The target is glycine/sarcosine/betaine reductase selenoprotein B (GRDB) from Pseudomonadota.

Target sequence: MADTAQFAPDFDAPIEYMRRTREYYLALGYDNPYRWAHYVDAPFQPLKKPLTDSTLVLISTAAPYQPDKGDQGPGAAYNAGAKFYTVYSGDTAVDHDTRISHIGYDRKHTTAKDSNTWFPLPLMREFAAAGRFKLAKRFHGAPTNRSQRVTLETDAPEILARCRQDQVDAALLVPT

Starting minibinder, 69 residues: SNVIIELLRNLRRLSSDEIPFLAVSFQRDDGRYRLFFRPSEDGRIEERSVESSEENQARDVLEELFDEV

This is the structural model for those sequences.
Amino acid sequence: MADTAQFAPDFDAPIEYMRRTREYYLALGYDNPYRWAHYVDAPFQPLKKPLTDSTLVLISTAAPYQPDKGDQGPGAAYNAGAKFYTVYSGDTAVDHDTRISHIGYDRKHTTAKDSNTWFPLPLMREFAAAGRFKLAKRFHGAPTNRSQRVTLETDAPEILARCRQDQVDAALLVPT
Amino acid sequence: SNVIIELLRNLRRLSSDEIPFLAVSFQRDDGRYRLFFRPSEDGRIEERSVESSEENQARDVLEELFDEV
């Protein structure tokens, strides 16, 4: 039976992060605890060939830097004016100026000085150059702060379609 | 915080037949470890901490992930 994105204690107990996030928002005075999408299952799909022969794509929730939207530095306070709402893609062979766009990013325990912690494209290029896997030609950006319905019905299908176009074998998902 | 689980489950649910997903969170639970998520055969998302230096957190986590797949 599929979850309706309600708080589900049976699914939260093994993940202390979710419990602490709920308690944090309640301590801030929100009337409703934050609710995650709680699907009963997460389908398993094994890697179909050795990683060294696989084309791997990066999917990140980082946003492109928007120069007219104020401070977006990695250590800056959350900037709601710089939210980004569109699935996007970029060339993996070049550097990209990406920023953290999520209010819930843990700025106290993660300095965010190393962009590889939210957008590890430079590291993925290093691993691919060392022969660990082949790097897909594009990475994809998955927007945050959207409804679960829009994510399910619009953004995820669009990302999947782009992955199919690029003939990737596996995806590394790095949410922020 | 919500993005890690919500995005993972939504994307994996829609794409599970064709493209395996590996997922990594670099946010530490207590400021010392990176959470690491990967699929398991029973459909649950496996969560674990990976030892890392503050200097090389992302590298250490990705190295362990890629060694395991």

All structures and outcomes described here are computed predictions, and none has been measured in an experiment.

## Variant 1

The interaction made by the S16->M, E18->A and R34->E variant is predicted to keep about the strength of the starting design. In the binder loop after helix 1, methionine settles against target P43, while alanine gives up the salt bridge to target R164. On strand 2, position 34 loses only marginal contacts. The changes may be individually minor or may cancel, and the starting sequence remains the working design.

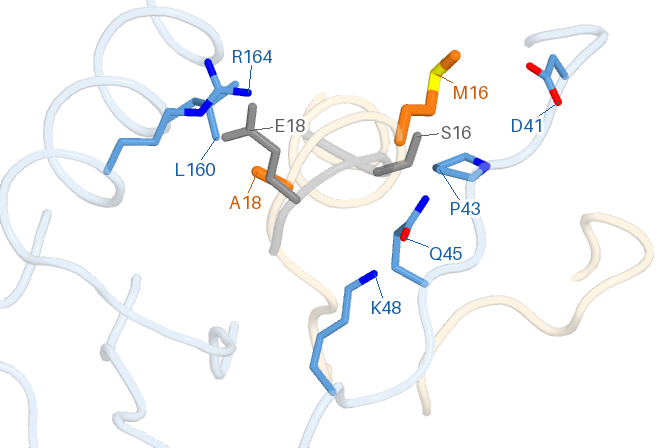
E18->A and S16->M near target P43, Q45 and R164, with old side chains gray, new ones orange and target residues blue. In every panel, a dashed line is a polar contact in that particular model; the discussion ignores those that don't recur across predictions.

## Variant 2

The binder with F26->N, G31->Y and L62->R is predicted to underperform the working design by a wide margin. It cannot be placed reliably on the target, so only the old contacts offer clues. Binder F26 lay against target T117 and V174, L62 in helix 2 against target L123 and F127, and G31 just reached target H109. Making hydrophobic contact residues polar or charged is a likely cause, though no swap is isolated.

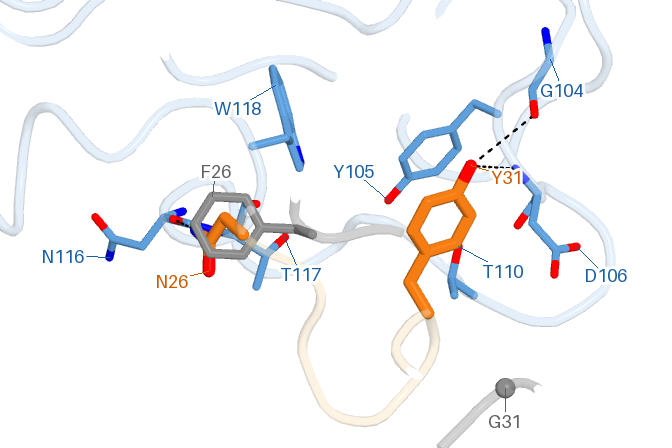
F26->N and G31->Y, with target residues including Y105, D106, T110 and T117.

## Variant 3

In this binder, I5->L, R34->Y and L35->P leave predicted binding about the same. Position 5 in helix 1 stays hydrophobic and trades target M18 for Y17 and W36. The two strand 2 positions have little contact with the target before or after, which may explain why even a proline is tolerated. The swaps are not kept.

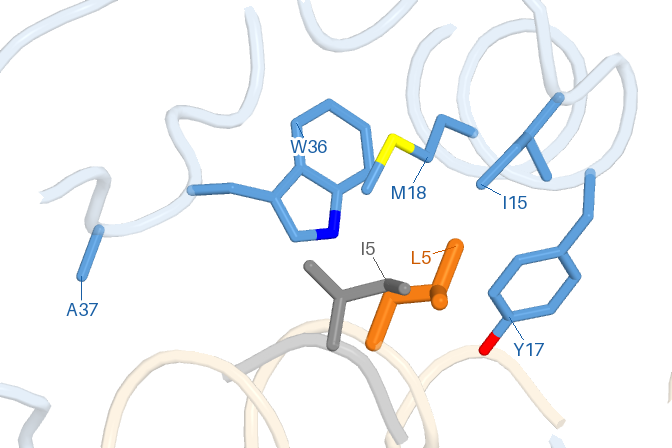
I5->L beside target Y17, M18 and W36.

## Variant 4

Against the target, L35->F makes for an essentially unchanged binder in the prediction. Leucine grazed target Y17, and phenylalanine grazes target R20 instead, so the larger ring finds little to pack against. A backbone hydrogen bond from binder G43 to target A42 disappears without evident cost. The working design stays as it is.

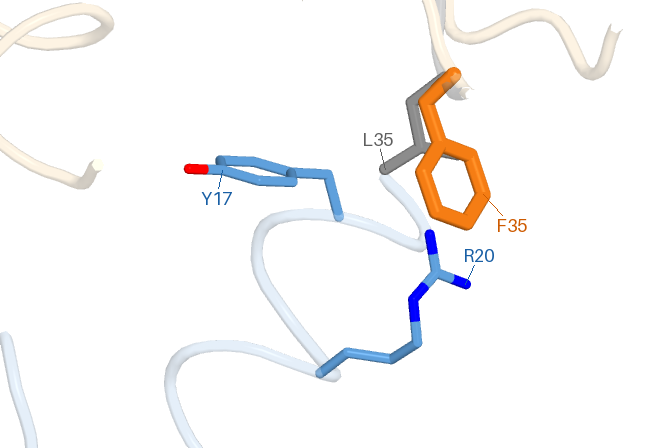
L35->F with target Y17 and R20.

## Variant 5

The interaction made by the E6->A variant gains predicted strength over the working design. The helix 1 glutamate packed against target A37 and Q148 and hydrogen-bonded to the latter, whereas alanine only brushes target Y39 and Q148. The binder shifts, bringing its I4 onto target L173 and its I5 onto target Y39, while some other contacts lapse.

Alanine favors helices, and its small size may let this one seat better, so the benefit is probably indirect. E6->A is carried forward.

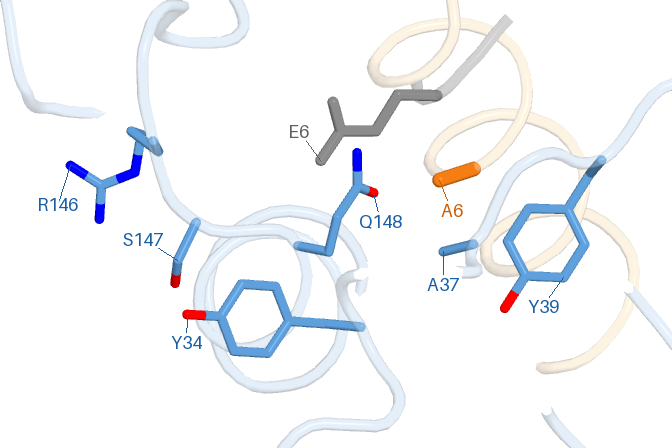
E6->A near target A37, Y39 and Q148.

## Variant 6

The binder with E41->P is expected to underperform the working design. This loop glutamate had no stable partner, and proline does gain packing on target F44. Elsewhere, however, binder R38 leaves that same residue and binder F21 loses a backbone hydrogen bond to target Q45. Other packing is both gained and lost, so the contacts give no clear explanation. E41 stays.

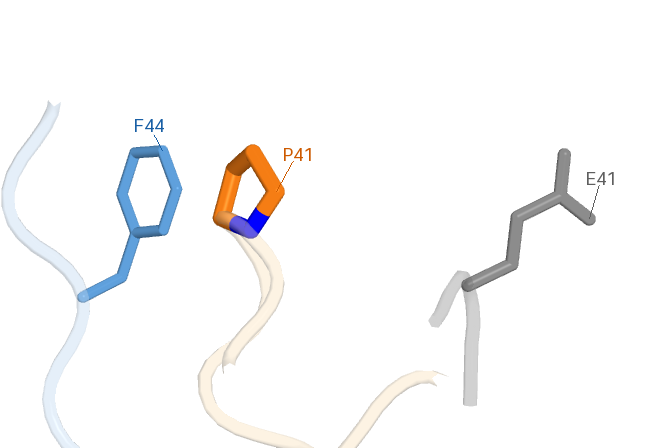
E41->P beside target F44, with the old binder overlaid on the new pose.

## Variant 7

In this binder, L7->K, F26->Y and D29->S reduce predicted binding. L7 in helix 1 sat in a largely hydrophobic patch of target T151, A156, I159 and L173. Lysine instead hydrogen-bonds to target H102 and the T176 backbone, and the binder moves. Tyrosine keeps position 26 on target T117, and serine rests against target H109. A charge that is costly to bury makes L7->K the leading suspect, although the swaps cannot be separated.

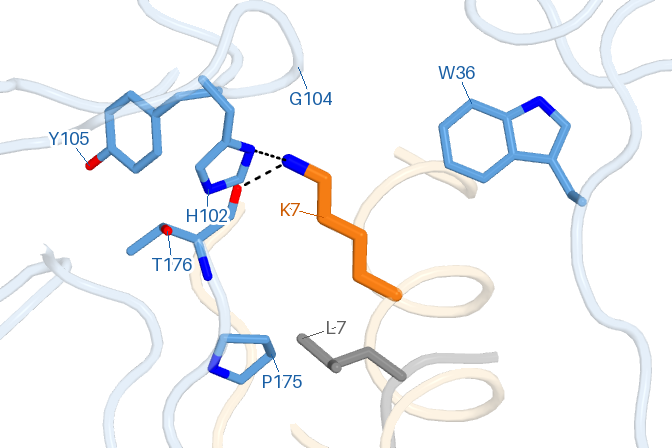
L7->K near target H102 and T176, with the old binder overlaid on the new pose.

## Variant 8

Against the target, R12->N, P20->L and L22->I make for a better predicted binder. On strand 1, P20 already had a backbone hydrogen bond with target A171. Leucine keeps it and adds one with target D169, while isoleucine at 22 preserves the pairing with target A171 and L173. In helix 1, asparagine gives up the arginine's hydrogen bonds to target P43 and Q45.

Leucine has the backbone NH that proline lacks, so longer strand pairing is a plausible, unproven source of the gain. All three swaps join the working design.

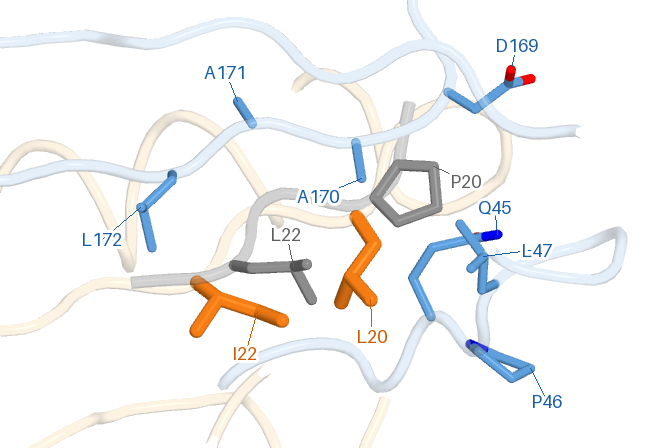
P20->L and L22->I alongside target L47, D169, A171 and L172.

## Variant 9

The interaction made by the S16->P variant is modelled as stronger than that of the working design. Serine packed against target P43, while proline merely skims target Q45. Around it, though, binder N12 and the backbone of binder S15 gain hydrogen bonds to Q45, and binder L8 meets target L173. Proline restricts the backbone and may hold this loop in a shape that suits its neighbors. The swap is kept.

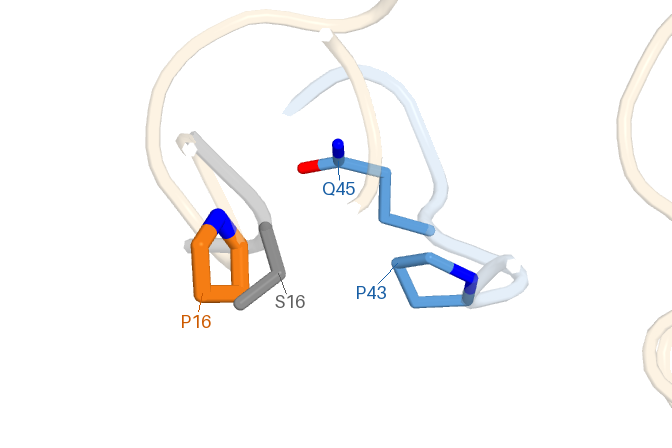
S16->P with target P43 and Q45.

## Variant 10

The binder with L14->Q, V24->A and E41->P roughly matches the working design in predicted binding. Position 14 gains a backbone hydrogen bond to target R164. Alanine at 24 loses packing on target L172 but retains the strand pairing with L173, and position 41 contacts target F44 either way. E41->P was unfavorable alone, so its cost may be offset here or may depend on the surrounding sequence. Nothing is carried forward.

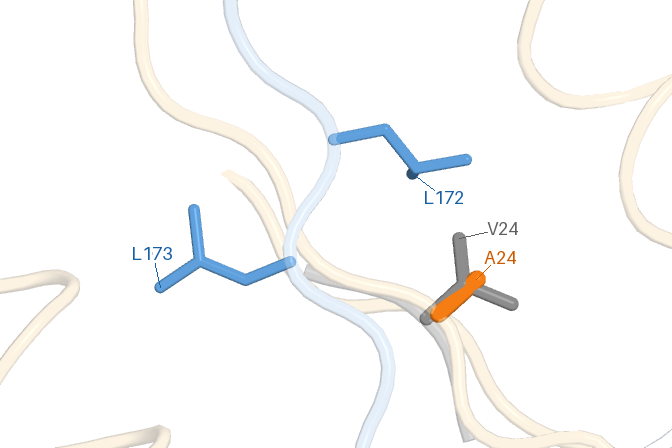
V24->A beside target L172 and L173.

## Variant 11

In this binder, R44->I does not appreciably alter computed binding. The strand 3 arginine leaned on target A13, and isoleucine finds no lasting partner. That suggests the original contact contributes little. The working design retains R44.

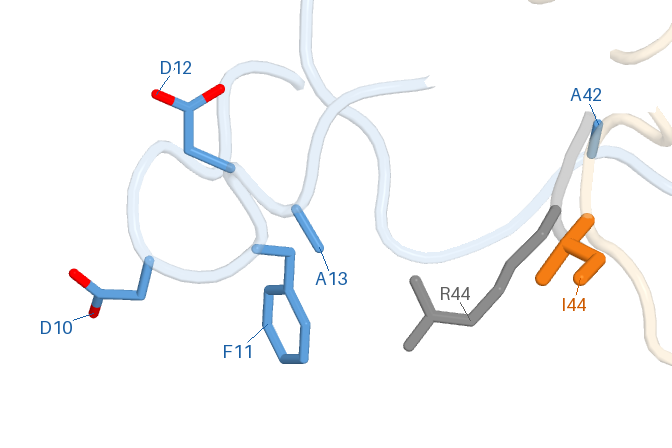
R44->I near target F11, D12 and A13.

## Variant 12

Against the target, L8->T, E47->Y and F66->Y make for a worse binder in the prediction. Threonine loosens the contact between position 8 and target L173. Tyrosine at 47 loses the glutamate's packing and its hydrogen bonds to the backbone of target E16 and Y17. In helix 2, tyrosine at 66 gains a hydrogen bond to the target R132 backbone but leaves target L56. Each swap sacrifices something, so any could contribute, and none is kept.

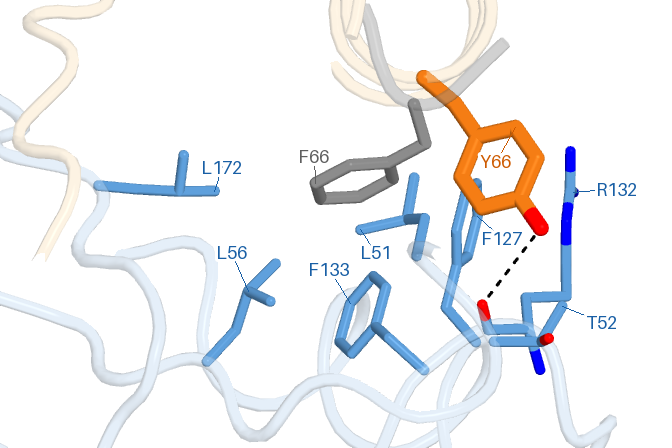
F66->Y among target L51, L56, F127, R132 and F133.

## Variant 13

The interaction made by the S15->Q, R34->K and R44->E variant loses predicted strength against the working design. Loop position 15 exchanges its backbone hydrogen bond to target Q45 for packing on target L160. Lysine at 34 has no stable contact, and position 44 moves from target A13 to F11. Since 34 and 44 tolerated earlier swaps, the loop change is a reasonable suspect, but the charge reversal at 44 could also matter.

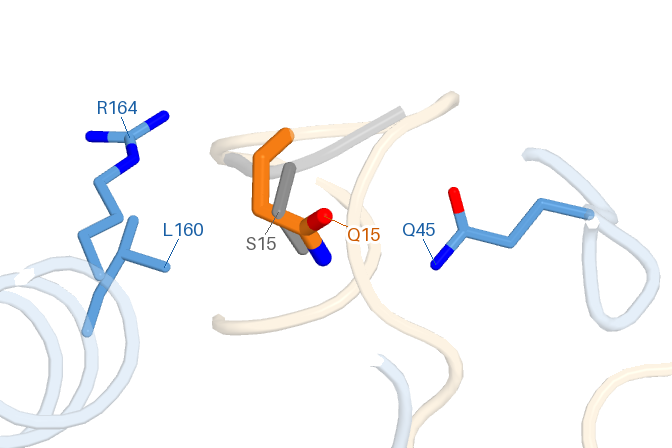
S15->Q with target Q45, L160 and R164.

## Variant 14

The binder with N10->F, I19->P and R28->M is predicted to fall far short of the working design. I19 packed against target C163, V168 and A170 and made a backbone hydrogen bond to target Q45. Proline only rests against Q45, and binder N12 and D17 lose their hydrogen bonds to it as well. Phenylalanine at 10 keeps target L152 and adds Y39, while position 28 stays peripheral. The pattern suggests that proline disrupts the loop, though it is not tested alone.

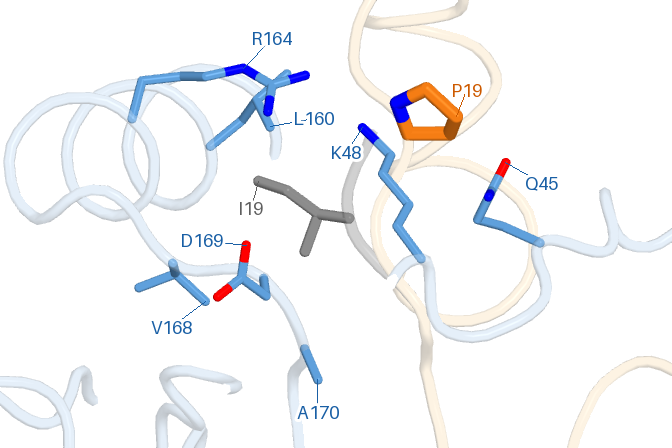
I19->P near target Q45, V168 and A170.

## Variant 15

In this binder, N12->I reduces modelled binding. Asparagine hydrogen-bonded to target Q45, which an isoleucine side chain cannot do, and the new residue packs on target A42 instead. At the start of the binder, contacts with target Y17 and Y34 also lapse. A polar side chain appears to suit this position better, and N12 stays.

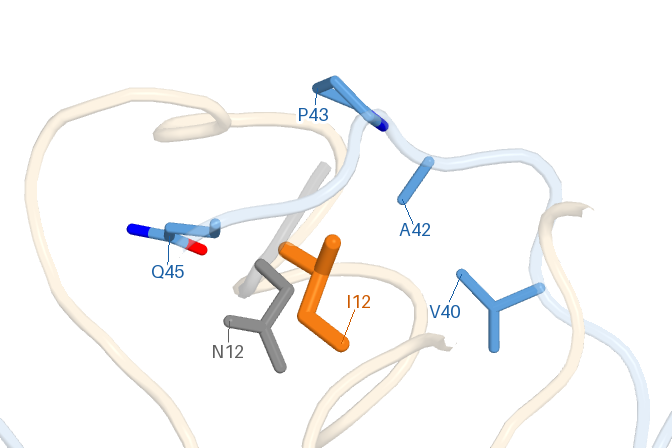
N12->I beside target A42, P43 and Q45.

## Variant 16

Against the target, I19->W is predicted to make for a much worse binder. Tryptophan keeps the isoleucine's packing partners and also reaches target L160, D169 and A171. Yet binder positions 18 and 19 lose their backbone hydrogen bonds to target Q45, and binder L8 leaves target L173. The bulky ring probably pushes the loop out of place, a cost that touching more of the target does not repay.

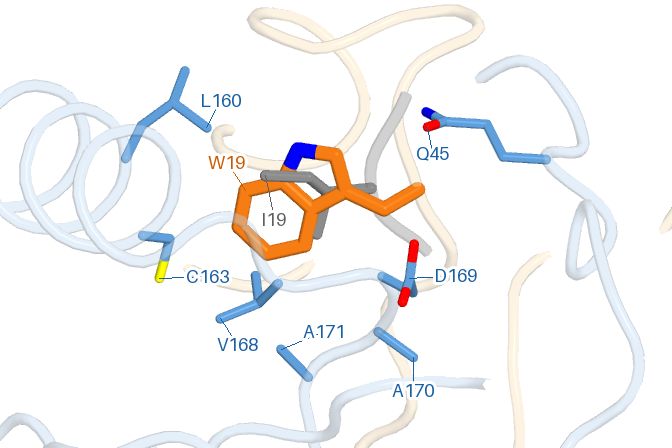
I19->W among target Q45, L160, C163, V168 and A170.

## Variant 17

The interaction made by the N2->I, L11->V and E47->V variant is computed to be far weaker than that of the working design. Position 2 stays on target Y34 but loses W36, and the shorter valine at 11 no longer reaches target L160. Valine at 47 retains target I15 but cannot replace the glutamate's hydrogen bonds to the backbone of target E16 and Y17. Both variants that replace E47 fare poorly, which hints at its importance without isolating it.

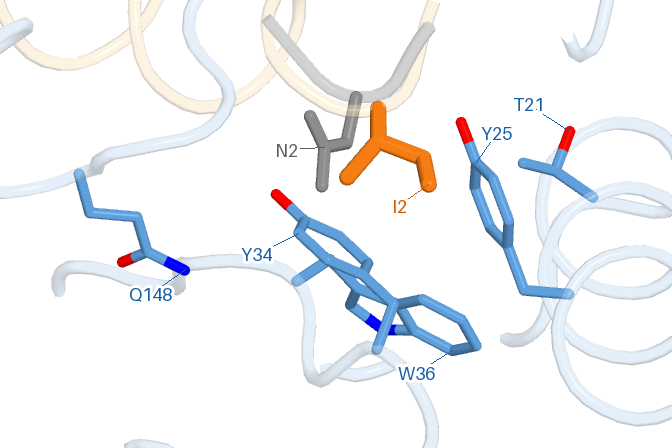
N2->I near target Y34 and W36.

## Variant 18

The binder with N10->E, R44->W and V69->E is expected to underperform the working design. Glutamate at 10 keeps target L152 and adds A156, tryptophan moves position 44 from target A13 to A37, and the terminal glutamate loses the valine's packing on target L47. The binder shifts, and helix 1 loses packing on target M18, Y34 and W36. Added bulk or charge beside hydrophobic surface could be responsible, and the swaps are dropped.

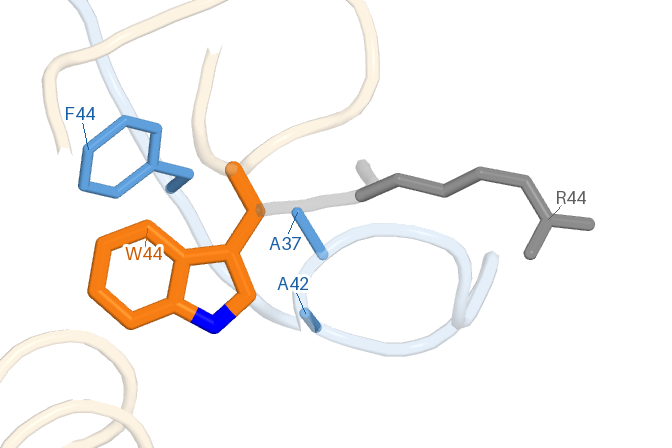
R44->W near target A37, A42 and F44, with the old binder overlaid on the new pose.

## The resulting design

The best design overall is variant 9, which carries E6->A, R12->N, S16->P, P20->L and L22->I. It is predicted to bind far better than the start, and its interface is modelled with confidence.

Final sequence: SNVIIALLRNLNRLSPDEILFIAVSFQRDDGRYRLFFRPSEDGRIEERSVESSEENQARDVLEELFDEV

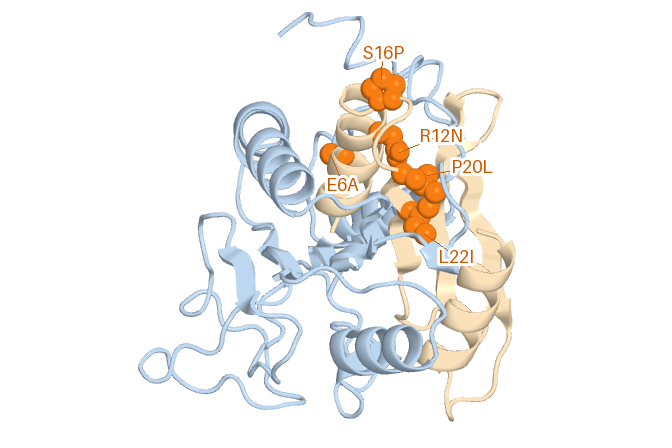
The whole final complex, with the target pale blue, the binder pale orange and side chains that differ from the start as orange spheres.

The predictions favor a binder whose strand at positions 20 to 24 pairs with the backbone of target D169, A171 and L173, with leucine rather than proline at 20 in the best design. They also favor a preceding stretch that hydrogen-bonds to target Q45, with asparagine at 12, serine at 15, proline at 16 and a medium-sized hydrophobic residue at 19.

On helix 1, the favored pattern is a small residue at 6 and aliphatic side chains at 4, 7, 8 and 11, facing target A156, L160 and L173. Binder F26 covers target T117 and V174, binder L62 and F66 cover the patch around target F127, and binder E47 accepts hydrogen bonds from the target backbone. Apart from position 6, these preferences are inferred from contacts and combined swaps, so they are less certain.

The predictions argue against charge at the hydrophobic binder positions 7 and 62, tryptophan or proline at 19, and replacing the hydrogen-bonding side chains at 12 and 47 with hydrophobic ones. Binder positions 34 and 35 look tolerant, but offer no predicted gain in these variants.